Designing a minibinder for a Psittacicella gerlachiana surface protein

The chemical problem at this site is to cover exposed aromatic rings while satisfying the charged and polar side chains scattered among them. The target is a surface protein from Psittacicella gerlachiana, possibly a single domain of it. Its loops present phenylalanines and tyrosines alongside lysines, glutamines and a histidine, and the binder is a helical protein of 63 residues.

Target sequence: MVATFAFTTFNGNLSRWDVSKVTNMSYMFFYAQKFNGYIKKWNVANVTNMEGMFKYALSFNVDIGKWDVSNVTNMKHMFAFAQSFNRNLNKWNVSQVTNMQGTFFYACAFNGNVSTWDVSKVTNMSGMFKKVPTLEVI

Starting binder: SLIDEAFDAIAKYRKTGDLNDLFYVLFLLHQIEDYFIENDPDEYEKELLDIVDQVREIVAALQ

The predicted pose of the binder on its target:
Amino acid sequence: MVATFAFTTFNGNLSRWDVSKVTNMSYMFFYAQKFNGYIKKWNVANVTNMEGMFKYALSFNVDIGKWDVSNVTNMKHMFAFAQSFNRNLNKWNVSQVTNMQGTFFYACAFNGNVSTWDVSKVTNMSGMFKKVPTLEVI
Amino acid sequence: SLIDEAFDAIAKYRKTGDLNDLFYVLFLLHQIEDYFIENDPDEYEKELLDIVDQVREIVAALQ
């Protein structure tokens, strides 16, 4: 499912899309600048790669906090420049993630709770919270 | 410099309208972003954000 909705103008309901067998969602909504469609109930349990999934998804702010991300290993750039995204992610199991490089790079609205995250396997967090307002102030 | 190359690539795309030229702009922007992420440089943030804003506007015009 790599880049399936990249550059899309679509902003409809994708809730009936069965993604349960998808393993790679890298760049799926890359530059989907208006997308804020209904994906809250997607079964992402088999996904391992979410690199850049919402990179430059300027309007995206769906509450995906209940997604099962426990098999994800790569979150590089996942919300980079996702300038509207501000949801709590405290229930995400990120214990298998190894790459969080730039995950919230310039995600200027982000103030979601990630305090519960086990990042012990992460090897790269460079720029993860650059220009995230709460971390920049503190 | 990648920043100068990115400005030149944007100007070329605006002249040609060729999507291959846009993909090259995106490639350069990605390289610039990785540089900023890894090195957190003291200079050129204004130029990064100018490139980001121009590409955002270009993509919006295609949608």
């Amino acid at each position: 499912m790599v880049a399936t909705f990249a550059f899309t103008t679509f902003n409809g309901n994708l809730s009936r899309w069965d993604v349960s067998k998808v393993t790679n969602m890298s760049y799926m909504f890359f530059y989907a600048q208006k997308f804020n469609g209904y994906i809250k109930k997607w079964n992402v349990a088999n996904v391992t790669n979410m690199e850049g999934m919402f990179k430059y998804a300027l309007s995206f702010n769906v509450d995906i906090g209940k997604w099962d991300v426990s098999n994800v290993t790569n979150m590089k750039h996942m919300f980079a420049f996702a300038q509207s995204f501000n949801r709590n992610l405290n229930k995400w199991n990120v214990s298998q993630v190894t790459n969080m490089q730039g995950t919230f790079f310039y995600a200027c609205a982000f103030n979601g709770n990630v305090s519960t995250w086990d990042v012990s396997k992460v090897t790269n967090m460079s720029g993860m919270f650059k220009k995230v307002p709460t971390l920049e102030v503190i | 410099s990648l920043i100068d190359e990115a400005f030149d690539a944007i100007a070329k795309y605006r002249k040609t309208g060729d999507l291959n030229d846009l993909f090259y702009v995106l490639f350069l922007l990605h390289q610039i972003e990785d540089y900023f992420i890894e090195n957190d440089p003291d200079e050129y943030e204004k130029e990064l954000l100018d490139i980001v804003d121009q590409v955002r506007e270009i993509v919006a015009a295609l949608q």

Every structure and outcome here reflects a computer model's view of the interface, not a laboratory result. Each round mutates the baseline, meaning the best design so far, and is compared with it. Mutations always refer to the binder, whose second and third helices and their connecting loop face the target.

Round 1. Judge the F36→M/I37→L/E45→A variant: does binding to the target drop? Prediction: yes, it drops sharply. In the baseline, I37 on helix 2 nestles among target H77, Q101, G102, F105 and S126, while its neighbor F36 grazes target F105. On helix 3, E45 makes a hydrogen bond to target Y106 and a salt bridge to target K131. Alanine can make neither, but the variant cannot be placed reliably on the target, so the blame cannot be divided. The starting design remains the baseline.

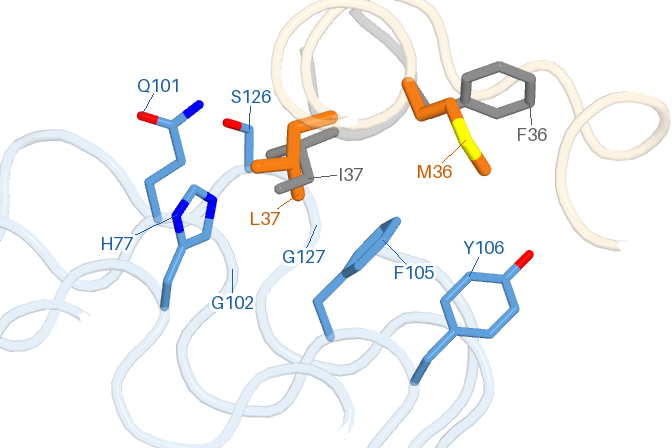
I37→L and F36→M are shown with target H77, Q101, F105 and Y106, with old side chains in gray, new ones in orange and target residues in blue. Only one of the repeated predictions is pictured each time, with dashes for its possible hydrogen bonds; some don't hold up in repeat predictions, and the text doesn't count them.

Round 2. In what direction, if any, would H30→E/I37→A/R56→Q move binding? Prediction: upward. On helix 2, E30 replaces histidine's hydrogen bond to target K55 with a salt bridge and also reaches target Y27 and H77, although it sits near the like charge of target E51. A37 touches target F105 and S126 and forms a backbone hydrogen bond with target G127, suggesting that a smaller side chain lets the helix settle closer. On helix 3, Q56 keeps arginine's contacts with target Q33 and L58 and adds target Y56. No single mutation can take the credit, and all three enter the baseline.

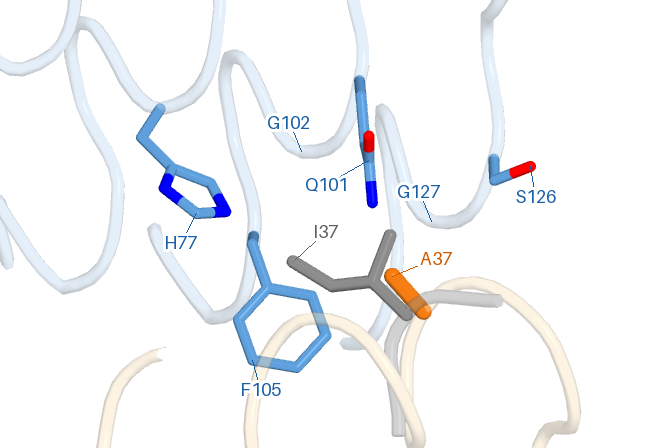
I37→A is shown with target H77, Q101, F105, S126 and G127.

Round 3. Relative to the baseline, would A37→S raise or lower binding? Prediction: lower it, most likely. Serine keeps the contacts with target F105 and G127 and adds a hydrogen bond to target Q101, but loses target S126. Nearby, binder E30 and D34 lose touch with target H77. The new hydrogen bond may not repay the cost of pulling a hydroxyl out of water and placing it beside an aromatic ring. A37 stays.

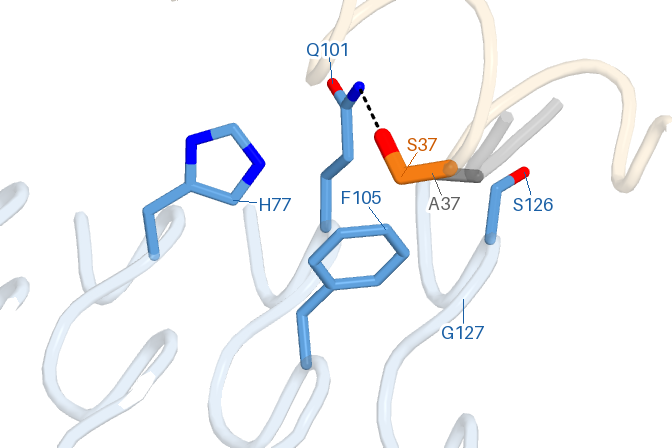
A37→S is shown with target H77, Q101, F105, S126 and G127.

Round 4. Can the P41→S variant out-bind the baseline? Prediction: yes, it can. P41 lies in the loop between helices 2 and 3, with no lasting target contact, and serine there only brushes target K130. The clearer change is next door, where binder D42 gains a salt bridge to target K131. Removing proline's rigid ring plausibly lets the loop turn its acid toward the lysine. S41 is carried forward.

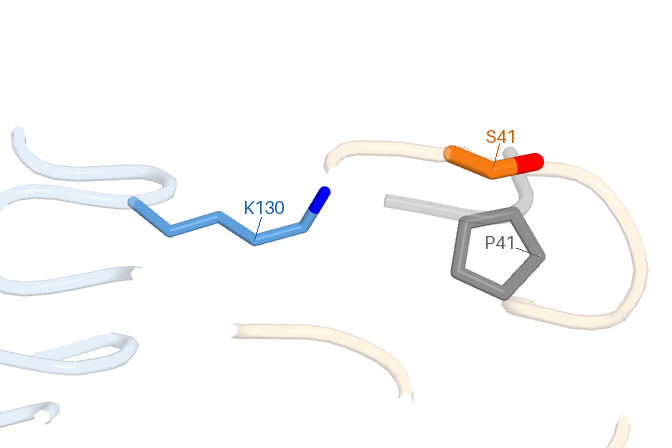
P41→S is shown with target K130.

Round 5. Is F36→R bad news for binding? Prediction: no, the news is neutral. Arginine's long stem preserves phenylalanine's contact with target F105, and the new residue hydrogen-bonds to target Y106. Elsewhere, binder E38 gains a hydrogen bond to target Q101, while binder E30, A37 and L49 lose their respective contacts with target Y27, G127 and F81. Gains and losses appear to cancel, and the baseline keeps F36.

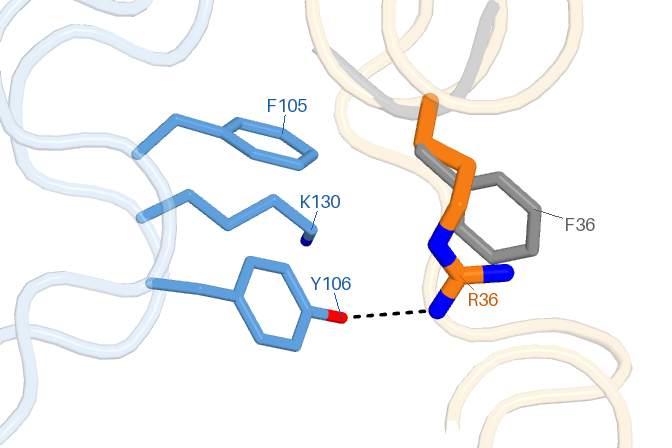
F36→R is shown with target F105, Y106 and K130.

Round 6. Judge the Q56→P variant: does binding drop? Prediction: yes, it drops steeply. Glutamine lies against target Y56 and L58 and makes a backbone hydrogen bond to target Q33. Proline retains only a simple contact with that Q33, which binder V59 now ceases to touch. Proline has no backbone NH and tends to kink helices, so it probably disturbs this whole stretch of helix 3. Q56 stays.

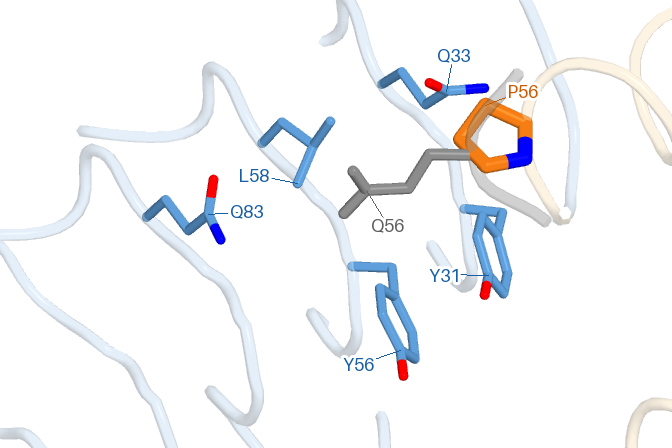
Q56→P is shown with target Y31, Q33, Y56 and L58.

Round 7. Which way, if any, would T16→S move binding? Prediction: neither way; it stays about where it is. Position 16 is on helix 1, away from the interface, and neither residue makes steady contact with the target. Removing a methyl group here seems to matter little, and the baseline keeps T16.

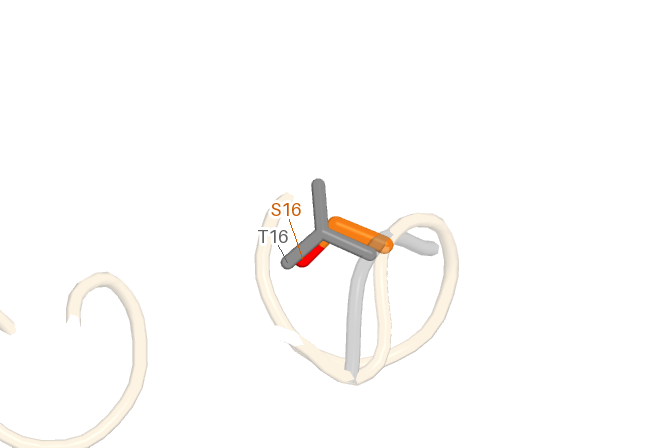
T16→S is shown, with no target residue close enough to be drawn.

Round 8. Would L48→V be expected to raise or lower binding relative to the baseline? Prediction: lower it, most likely. Leucine on helix 3 rests against target Y106, whereas the shorter valine has no steady partner on the target. Binder F36 picks up contacts with target Y106 and K130, but binder E30 loses a salt bridge to target K76. Position 48 seems to need enough reach to cover the aromatic surface, and valine is also less suited to helices. L48 stays.

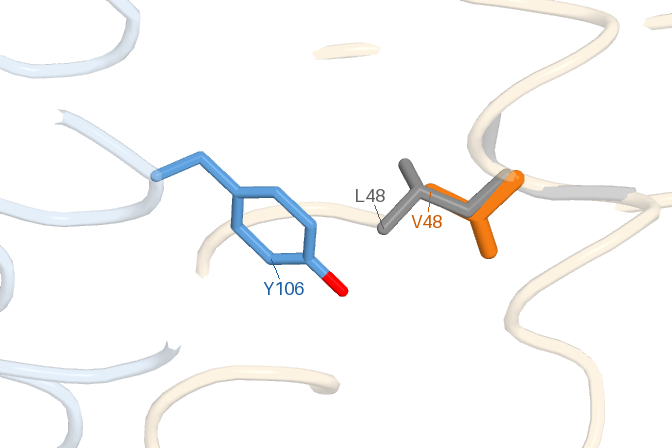
L48→V is shown with target Y106.

Round 9. Can the F27→D/Y44→K/L48→F variant out-bind the baseline? Prediction: yes, it comes out ahead. Where leucine meets only target Y106, F48 spreads across target F81, F105 and Y106, a natural setting for a broad nonpolar ring. Position 27 on helix 2 and position 44 in the loop have no stable target contact before or after. F48 is therefore the likeliest contributor, although it is not tested alone and the two new charges could act indirectly. All three join the baseline.

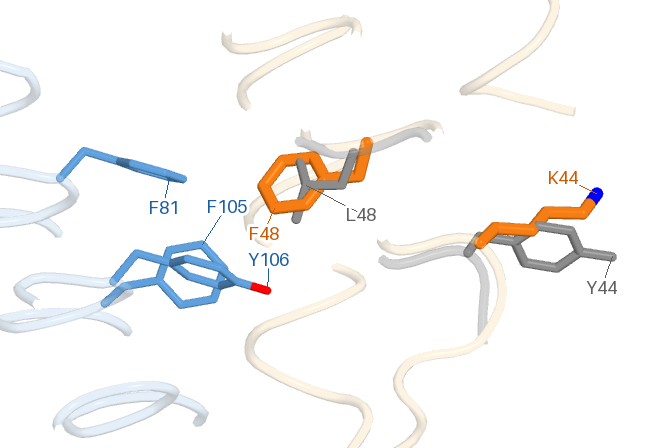
L48→F and Y44→K are shown with target F81, F105 and Y106.

Round 10. Does V59→L spell trouble for binding? Prediction: yes, binding suffers. Near the end of helix 3, valine fits against target F7, Y31 and Q33. Leucine keeps the two rings but loses the glutamine, and binder Q56 slips off target Y56. The longer side chain may prop this end of the helix away from a surface that valine already fits. V59 stays.

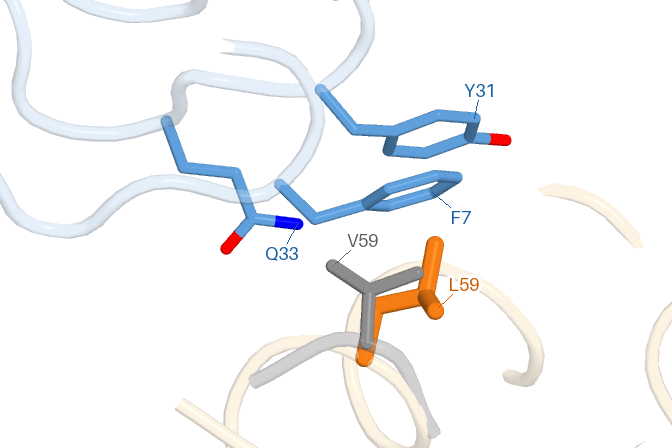
V59→L is shown with target F7, Y31 and Q33.

Round 11. Judge the E38→N variant: does binding drop? Prediction: no, it holds roughly steady. At the end of helix 2, glutamate only skims target Q101 and S126, while asparagine forms a hydrogen bond to that serine. A bond at the rim of an interface competes with water, which may explain why it earns so little. The baseline keeps E38.

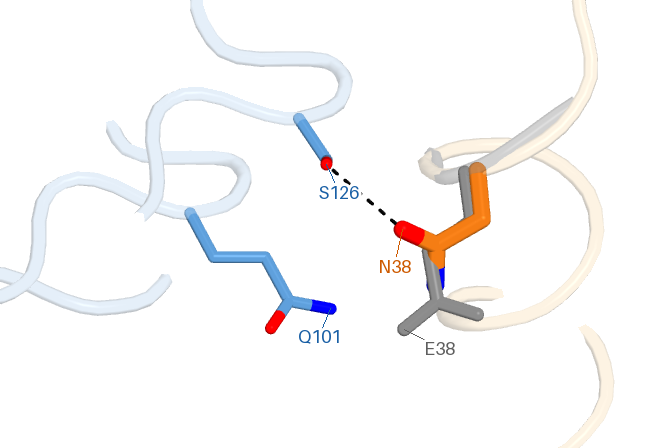
E38→N is shown with target Q101 and S126.

Round 12. In what direction, if any, would F23→R move binding? Prediction: no direction; it stays much the same. Exchanging an aromatic ring for a positive charge is a big chemical change, but neither side chain at this helix 2 position engages the target consistently. F23 is retained.

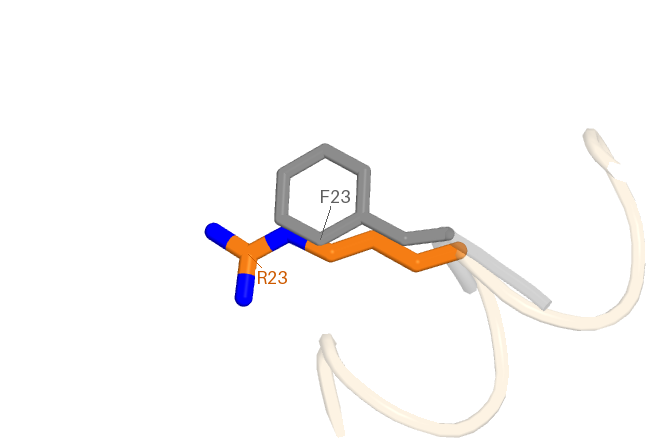
F23→R is shown, with no target residue near enough to appear.

Round 13. Compared with the baseline, would E33→D raise or lower binding? Prediction: most likely lower it. On helix 2, both acids form a salt bridge to target K55 and a hydrogen bond to target Y56. Only glutamate also lies against the rings of target Y56 and F105. With aspartate, binder D34 loses its hydrogen bonds to target H77 and Q101, though binder E30 gains a salt bridge to target K55. Glutamate's extra methylene apparently supplies both packing and the right spacing, so E33 stays.

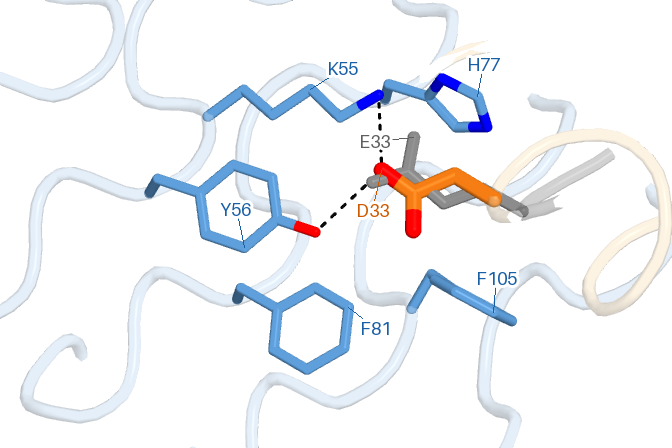
E33→D is shown with target K55, Y56, H77 and F105.

Round 14. Can the L29→V/D40→G/L49→Y variant out-bind the baseline? Prediction: no, it falls far short. On helix 3, L49 touches target F81 and Y106, but tyrosine keeps only the latter. Position 29 on helix 2 goes from grazing target Y31 and Y56 to grazing just Y56. Loop position 40 stays marginally in touch with target K130, though glycine removes its charge. These modest contact changes do not explain so large a fall, and altered packing or flexibility within the binder may contribute. None of the three is kept.

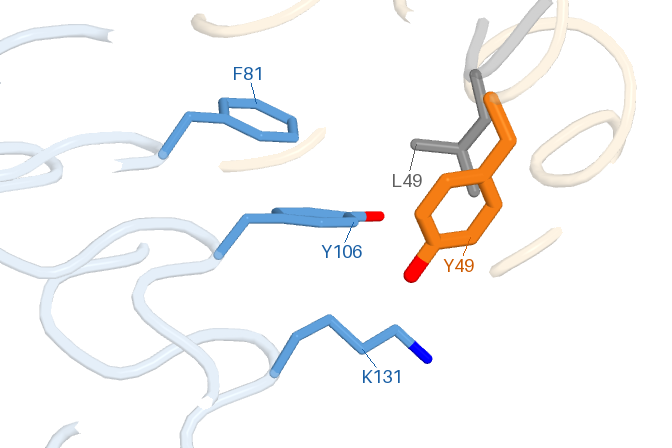
L49→Y is shown with target F81, Y106 and K131.

Round 15. Is A37→M/F48→M/Q56→I bad news for binding? Prediction: yes, binding suffers badly. The variant has no trustworthy bound arrangement, so only the old contacts offer clues. Methionine adds bulk where A37 approaches target F105 and G127, and the second methionine removes the ring that spans target F81, F105 and Y106. Isoleucine puts a branched side chain where Q56 meets target Q33, Y56 and L58. Any or all could be responsible, and the baseline is unchanged.

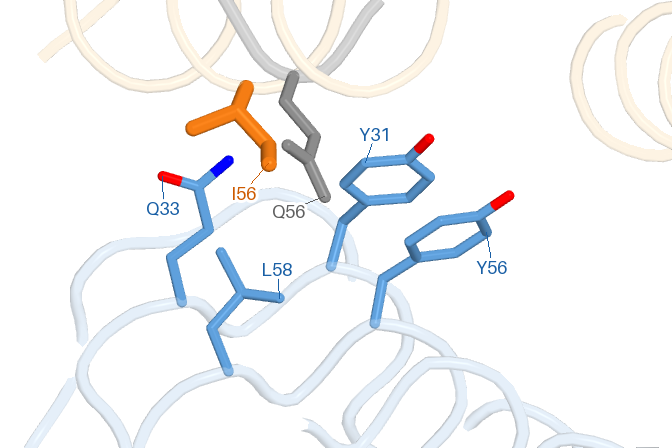
Q56→I is shown with target Y31, Q33, Y56 and L58.

Round 16. Judge F36→R on the present baseline: does binding drop? Prediction: no, it climbs. Phenylalanine contacts target F105 and makes a backbone hydrogen bond to target K130, whereas arginine only brushes these two and target Y106. The gains lie elsewhere: binder D40 forms a salt bridge to target K130, binder S41 makes a backbone hydrogen bond to it, and binder E30 pairs with target K55. Against that, binder A37, N39 and E45 lose their respective bonds to target G127, K130 and K131. This mutation is neutral in round 5, before D27, K44 and F48 arrive, so its value seems to depend on context. Perhaps F48 now covers the aromatic patch well enough for position 36 to give way and the loop to resettle. R36 is carried forward.

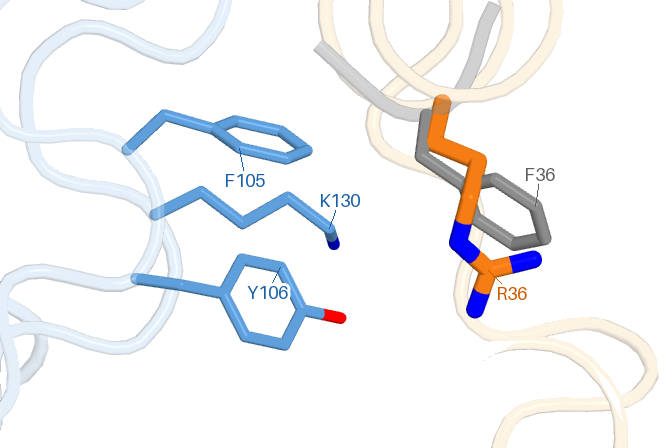
F36→R is shown with target F105, Y106 and K130.

The round 16 design is the best overall, with a confidently modelled interface and predicted binding far better than the start. It carries F27→D/H30→E/F36→R/I37→A/P41→S/Y44→K/L48→F/R56→Q.

Final binder: SLIDEAFDAIAKYRKTGDLNDLFYVLDLLEQIEDYRAENDSDEKEKEFLDIVDQVQEIVAALQ

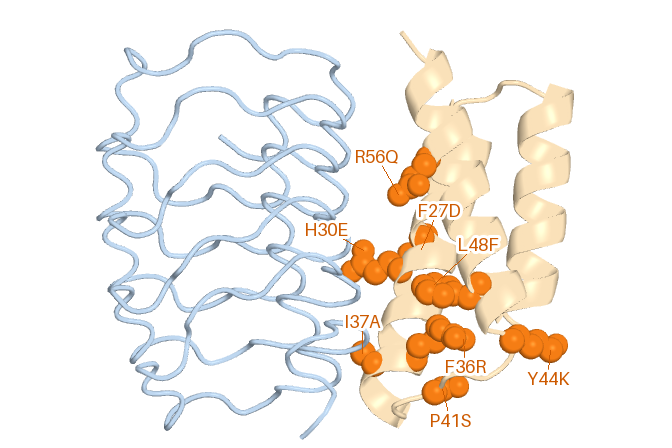
The final complex is shown with the target in pale blue, the binder in pale orange and the side chains that differ from the start as orange spheres.

What does this target want from a binder? The predictions favor nonpolar side chains of well-matched size over its aromatic rings. Binder F48, L49 and V52 together cover target Y56, F81, F105 and Y106, while binder L26, V55 and V59 cover the patch around target F7 and Y31. Alanine suits position 37 beside target F105, and glutamine at 56 lies along target Y56 and L58.

Around these patches, the predictions favor acids facing the target's lysines: binder E30 and E33 toward target K55, binder D34 toward target K76, and binder D40 and D42 toward target K130 and K131. Binder E45 adds a hydrogen bond to target Y106. Serine is preferred to proline at loop position 41, and arginine at 36 helps only in the later background.

The predictions argue most strongly against proline at binder position 56, and also against shortening 33 or 48, lengthening 59 or putting a hydroxyl at 37. Larger residues at 37 and tyrosine at 49 are suspect, though they fare poorly only in combination with other mutations. The changes tried at 16, 23 and 38 make little predicted difference.